# Reshaping an antibody Fv against a Methylobacterium DUF6894 protein

A strand phenylalanine stands at the heart of the site considered here, touched by both the heavy chain (HC) and the light chain (LC) of the starting antibody Fv. It belongs to the target, a DUF6894 domain-containing protein from Methylobacterium. Every structure and binding outcome below comes from computation rather than experiment.

Target sequence: MSCYYFHFQVGSRLIRDTRGVELAEPGEIINCSEHIAVLLRRRACREPEWKEAIIHVEDKERRFSLFLPIARFAGAIPRLQA

Starting design: VH: QVQLLQSGAELVRPGASVTLSCKASGYDFTSVFTHWVKQTPVRGLDWIGAFLAGLDGMASNQKVKGRAILTADKSSSTAYMELRSLTSEDSAVYYCTRLGKGLAFHVWGTGTTVTVSS VL: DVLMTQTPLSLPVSLGGQASISCRSSQSLVTSSGNTYLEWYLQKPGQSPKLLIYKVSNRESGVPDRFSGSGSGTDFTLKISRVETEDLGVYYCFQSSSFPLTFGGGTKLEIK

Binder residues carry the prefix HC or LC and are numbered sequentially along each chain, not by an antibody scheme. Unprefixed residues are the target's. Each design is made from, and compared with, the best so far, called the working design.

## 1. HC V32Y + HC A59L

In this model, HC V32Y + HC A59L appears to leave the binder far worse at binding the target. In the starting design, HC V32 lies against Q81 and HC A59 against the strand phenylalanine, F64. The variant has no reliable pose. Both replacements add bulk, so either may crowd its neighbour.

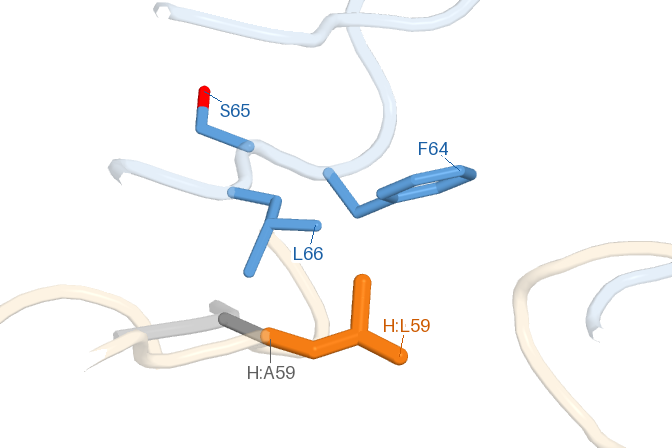
HC A59L beside F64, S65 and L66, with the old side chain gray, the new one orange and target residues blue. Only one of the repeated predictions is pictured each time, with dashes for its possible hydrogen bonds; the text follows the consensus of the predictions, so the two can differ.

## 2. HC S31Y + LC N35K

Carrying HC S31Y + LC N35K, the binder is predicted to attach much less firmly. HC S31 makes a backbone hydrogen bond with Q81, and LC N35 hydrogen-bonds to E25. Lysine could in principle pair with that glutamate, but no dependable pose emerges to show which replacement is at fault.

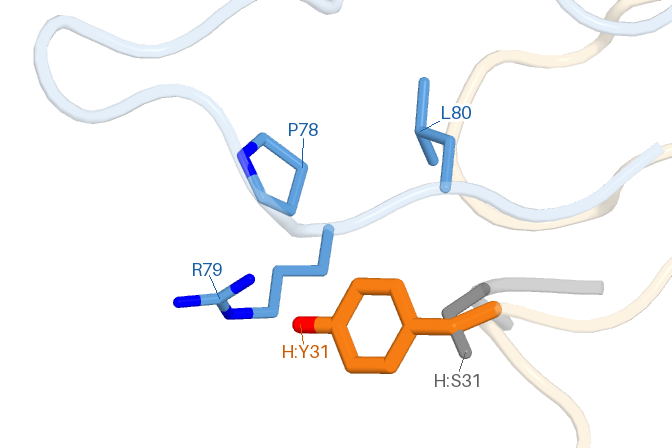
HC S31Y near P78, R79 and L80, with the variant laid onto the earlier pose.

## 3. HC L52F + LC S97T

After HC L52F + LC S97T, the expected result is a large loss in affinity. HC L52 rests on L80, while LC S97 only grazes P26. Each replacement is a larger relative of the original, yet the complex becomes uncertain, perhaps for lack of room.

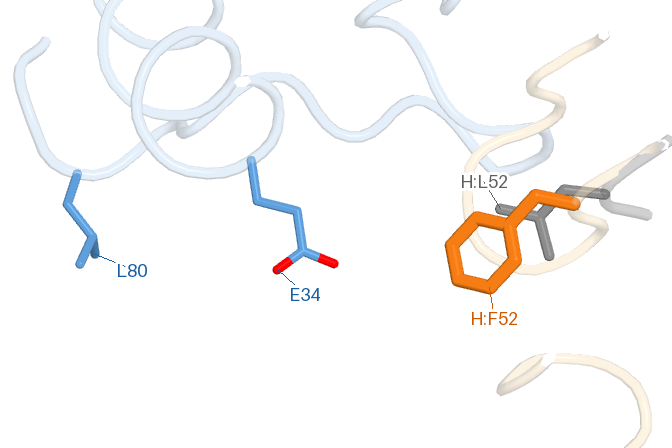
HC L52F with E34 and L80.

## 4. HC M58L + HC A59H

HC M58L + HC A59H is predicted to reduce affinity sharply, so the starting sequence remains the working design. HC M58 bonds to F67 through its backbone, which leucine could also do, but the variant cannot be placed with confidence. As in design 1, HC A59 is enlarged, hinting that space beside F64 is tight.

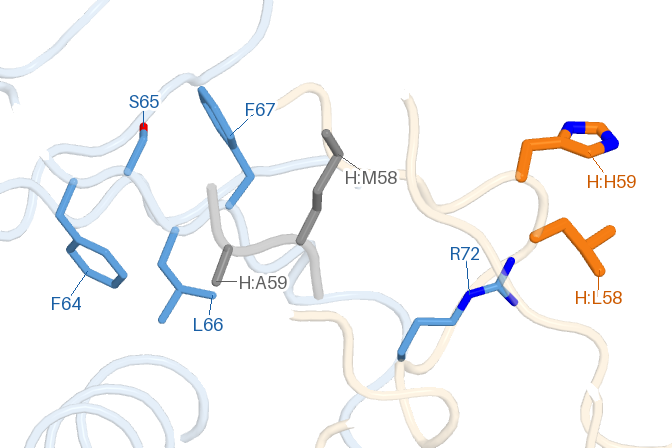
HC M58L + HC A59H along F64 to F67, with R72, the variant laid onto the earlier pose.

## 5. HC L52D + LC L101F

HC L52D + LC L101F appears to make the modelled binder better at binding, and this becomes the working design. HC D52 gives up the leucine's packing on L80 and merely brushes R79, while LC 101 has no lasting contact before or after. HC D56 gains P69, but HC F33 loses A82 and HC L55 loses R72. Aspartate may suit the arginines nearby, though the contacts do not explain the gain.

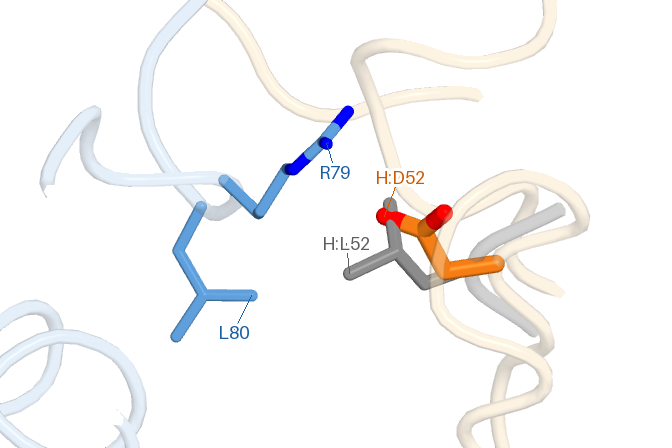
HC L52D beside R79 and L80.

## 6. HC M58N + LC S32R

With HC M58N + LC S32R, the binder is expected to attach more firmly, and both replacements are carried forward. HC N58 keeps the backbone bond to F67. LC R32 keeps the serine's backbone bond to A24 and reaches further, forming a salt bridge with E22. A long cation suits this acidic stretch and plausibly supplies the gain, although it is not tested alone.

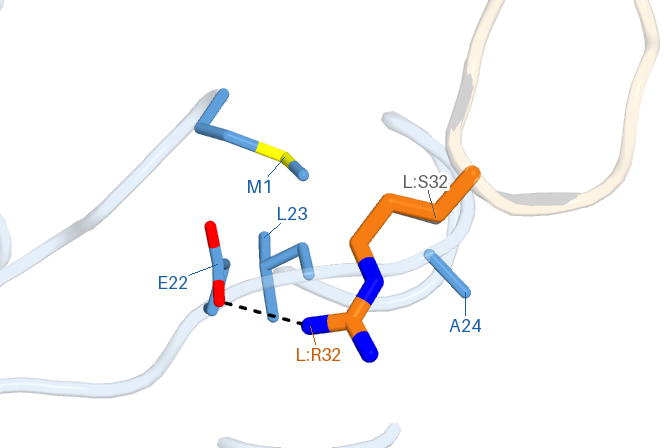
LC S32R with M1, E22, L23 and A24.

## 7. HC D56I + LC R32A

After HC D56I + LC R32A, computed affinity falls far below that of the working design. The replacements remove the charges behind the salt bridges from HC D56 to R72 and from LC R32 to E22. No credible pose remains, suggesting that at least one pairing matters.

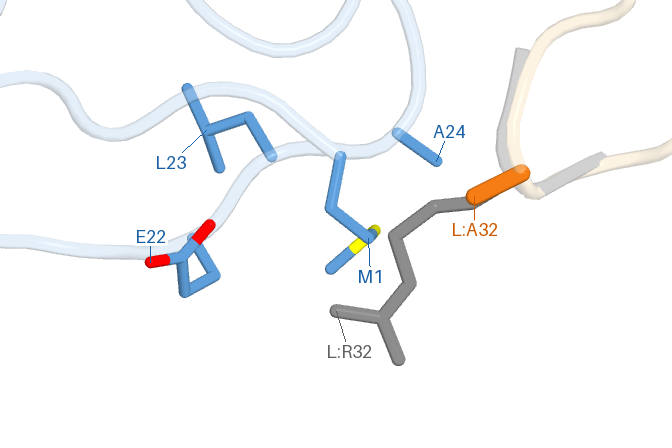
LC R32A with M1, E22, L23 and A24.

## 8. HC D56Y + LC R32F

HC D56Y + LC R32F is predicted to weaken affinity greatly, with no settled pose. Tyrosine could stack against R72, but neither ring can form a salt bridge. Together with design 7, this suggests that bulk cannot stand in for charge at one or both positions.

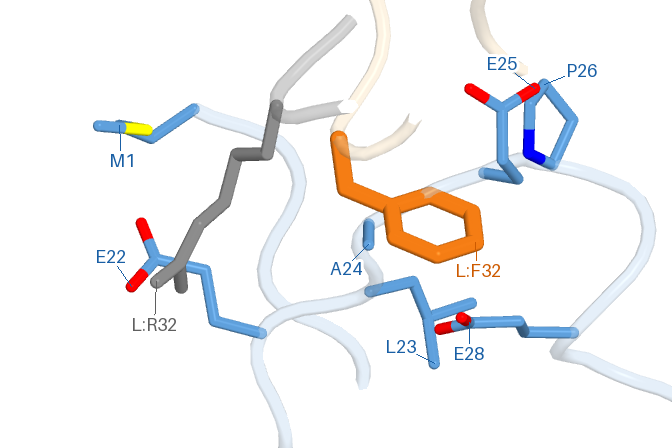
LC R32F near M1, E22 to P26 and E28, with the variant laid onto the earlier pose.

## 9. HC L55I + HC L103R

In the model, HC L55I + HC L103R leaves the binder much worse at binding. HC L55 nestles against L68 and F73, whereas the isoleucine meets R79 instead. HC 103 moves from P26 to A82, and HC F33 loses I30. Branching close to the backbone may fit the hydrophobic patch poorly, and arginine is an unlikely partner for proline or alanine.

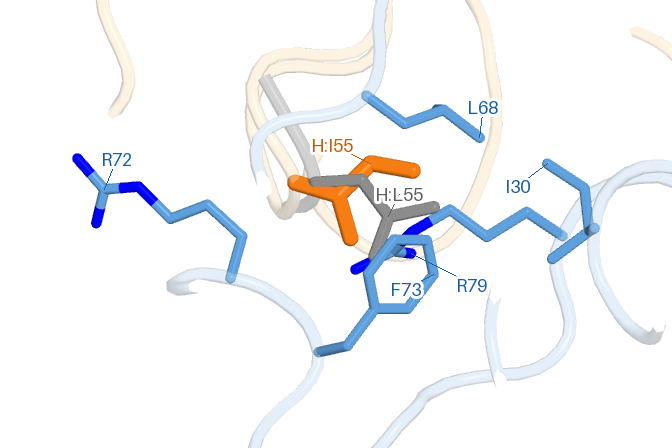
HC L55I among I30, L68, R72, F73 and R79.

## 10. HC F33W + HC L103G

Carrying HC F33W + HC L103G, the binder is predicted to hold the target more firmly, making this the working design. HC F33 touches I30 and L66; the tryptophan leaves I30, spans L66, L68, P78 and L80, and hydrogen-bonds to the P78 backbone. Its ring offers both a broader surface and an NH donor that phenylalanine lacks.

HC G103 abandons P26, possibly making room for the target's C-terminal tail. HC H35 now meets L80, HC D52 meets P78, and the HC G54 backbone bonds to R72. The two replacements cannot be credited separately.

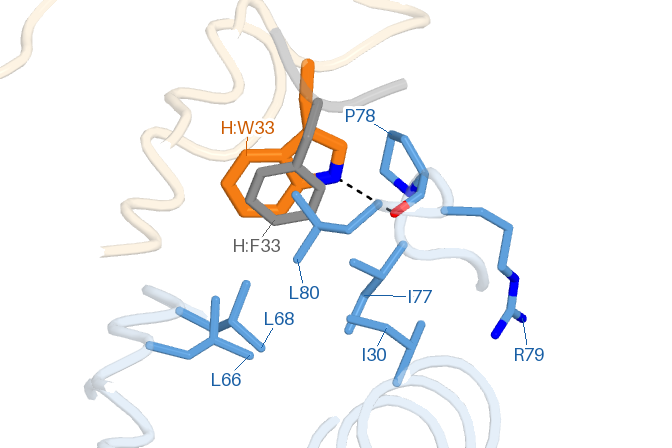
HC F33W among I30, L66, L68 and I77 to L80.

## 11. HC G57V + LC F99L

After HC G57V + LC F99L, the model shows a steep loss in affinity. LC F99 contacts P26, I29, F64 and L80, but leucine retains only P26 and F64. HC V57 presses on L66 and L68, which HC W33 loses. The valine seems to displace the tryptophan, while the leucine underfills its pocket.

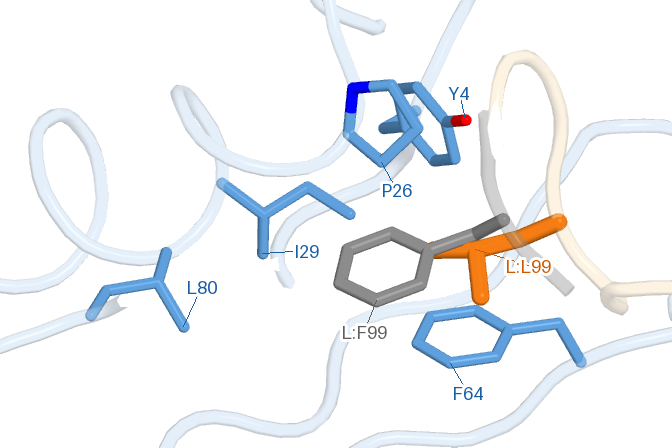
LC F99L among Y4, P26, I29, F64 and L80.

## 12. LC R32S + LC F101L

LC R32S + LC F101L, which restores two starting residues, is predicted to reduce affinity substantially. In the working design, LC R32 now forms its salt bridge with E28, and LC F101 lies against P26, L80 and Q81. Serine falls back to A24, and leucine finds no stable partner. Either loss could account for the decline.

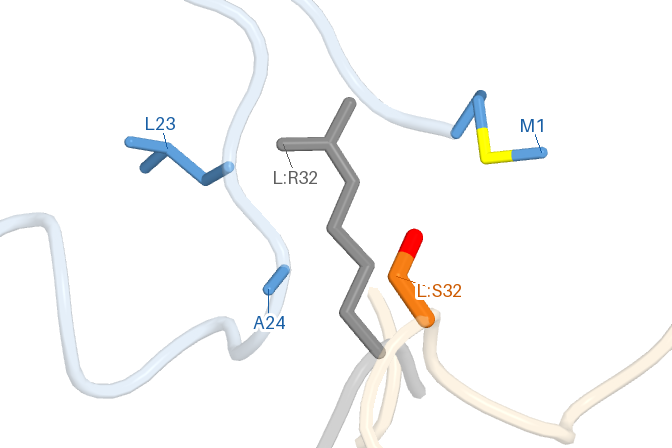
LC R32S near M1, L23 and A24, with the old binder laid onto the new pose.

## 13. HC S31N + HC G103H

HC S31N + HC G103H appears, in this model, to leave binding far worse. HC N31, like the serine, only skirts the tail. HC H103 regains P26, but HC W33 loses its packing and hydrogen bond with P78, and HC H35 loses L80. Refilling the space at HC 103 may dislodge the tail.

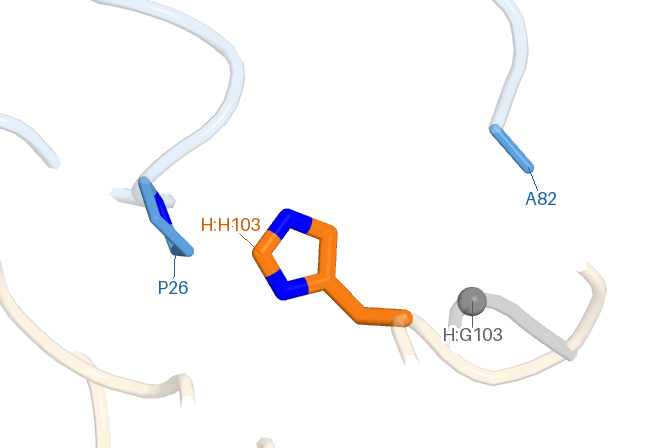
HC G103H near P26 and A82, with the old binder laid onto the new pose.

## 14. HC S31I + LC S33H

With HC S31I + LC S33H, attachment is expected to be much less firm. HC 31 stays marginal to P78. LC H33 goes beyond the serine's slight contact with E25, reaching A24 and hydrogen-bonding to E28. However, LC R32 no longer packs against E28, and HC H35 loses L80. The histidine may compete with the arginine for the same glutamate.

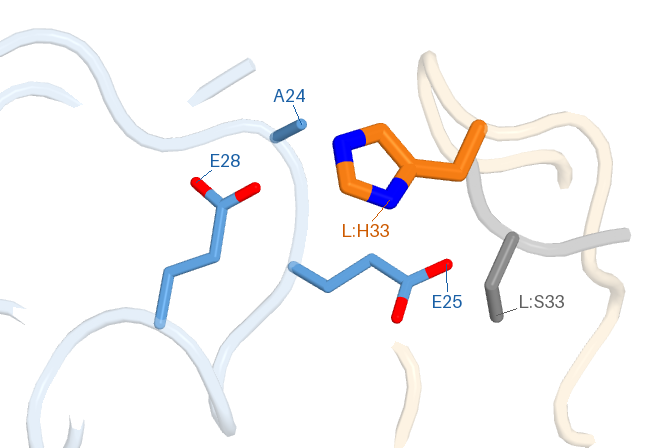
LC S33H with A24, E25 and E28.

## 15. HC G57D + LC S98K

After HC G57D + LC S98K, predicted affinity drops markedly and the pose is unresolved. HC G57 sits at the edge of F67, L68 and P69, and LC S98 at the edge of P26. Both replacements bring charge to nonpolar surfaces, and HC 57, as design 11 also suggests, may have little room for a side chain.

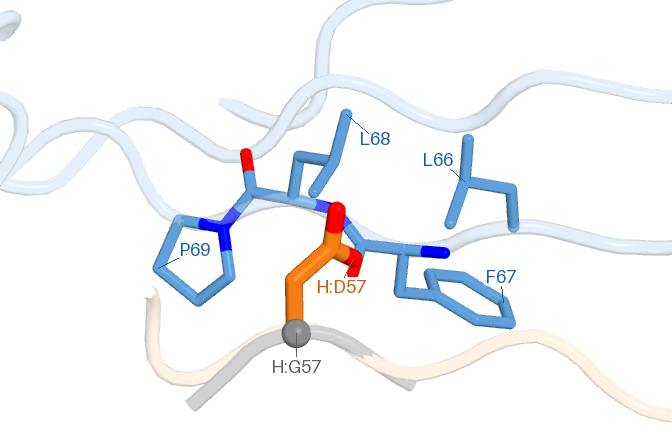
HC G57D beside L66 to P69, with the variant laid onto the earlier pose.

## What the target wants from a binder

Design 10 is the best overall, with a confidently modelled interface and predicted binding far better than at the start. It carries HC F33W + HC L52D + HC M58N + HC L103G + LC S32R + LC L101F.

Final design: VH: QVQLLQSGAELVRPGASVTLSCKASGYDFTSVWTHWVKQTPVRGLDWIGAFDAGLDGNASNQKVKGRAILTADKSSSTAYMELRSLTSEDSAVYYCTRLGKGGAFHVWGTGTTVTVSS VL: DVLMTQTPLSLPVSLGGQASISCRSSQSLVTRSGNTYLEWYLQKPGQSPKLLIYKVSNRESGVPDRFSGSGSGTDFTLKISRVETEDLGVYYCFQSSSFPFTFGGGTKLEIK

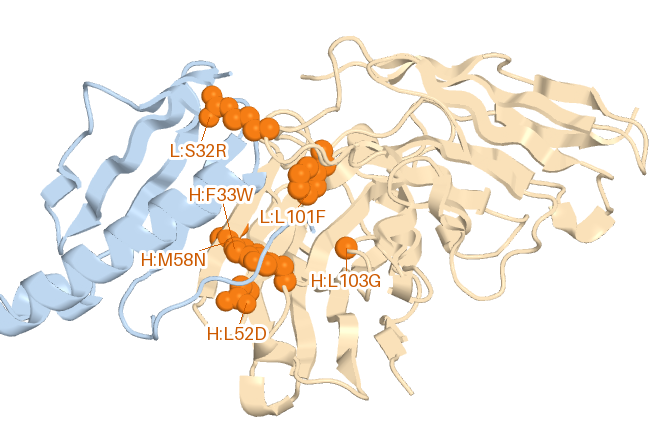
The final complex, target pale blue and binder pale orange, with side chains that differ from the start as orange spheres.

The predictions favor an aromatic core around L80: tryptophan at HC 33, also bonding to the P78 backbone, and phenylalanines at LC 99 and LC 101, which reach P26. HC W47 covers F64, and leucine at HC 55 meets F73 and I77. HC N58, HC S60 and HC Q62 pair through their backbones with F67, S65 and R63. At the rim, the favored charges are aspartate at HC 56 for R72 and arginine at LC 32 for E28.

Small residues appear preferable at HC 31, HC 57, HC 59 and HC 103. Since every replacement is tested in a pair, these assignments remain inferences. On that footing, the predictions favor avoiding bulk at those positions, smaller side chains in the aromatic core, loss of the rim charges, and new contacts that displace existing ones.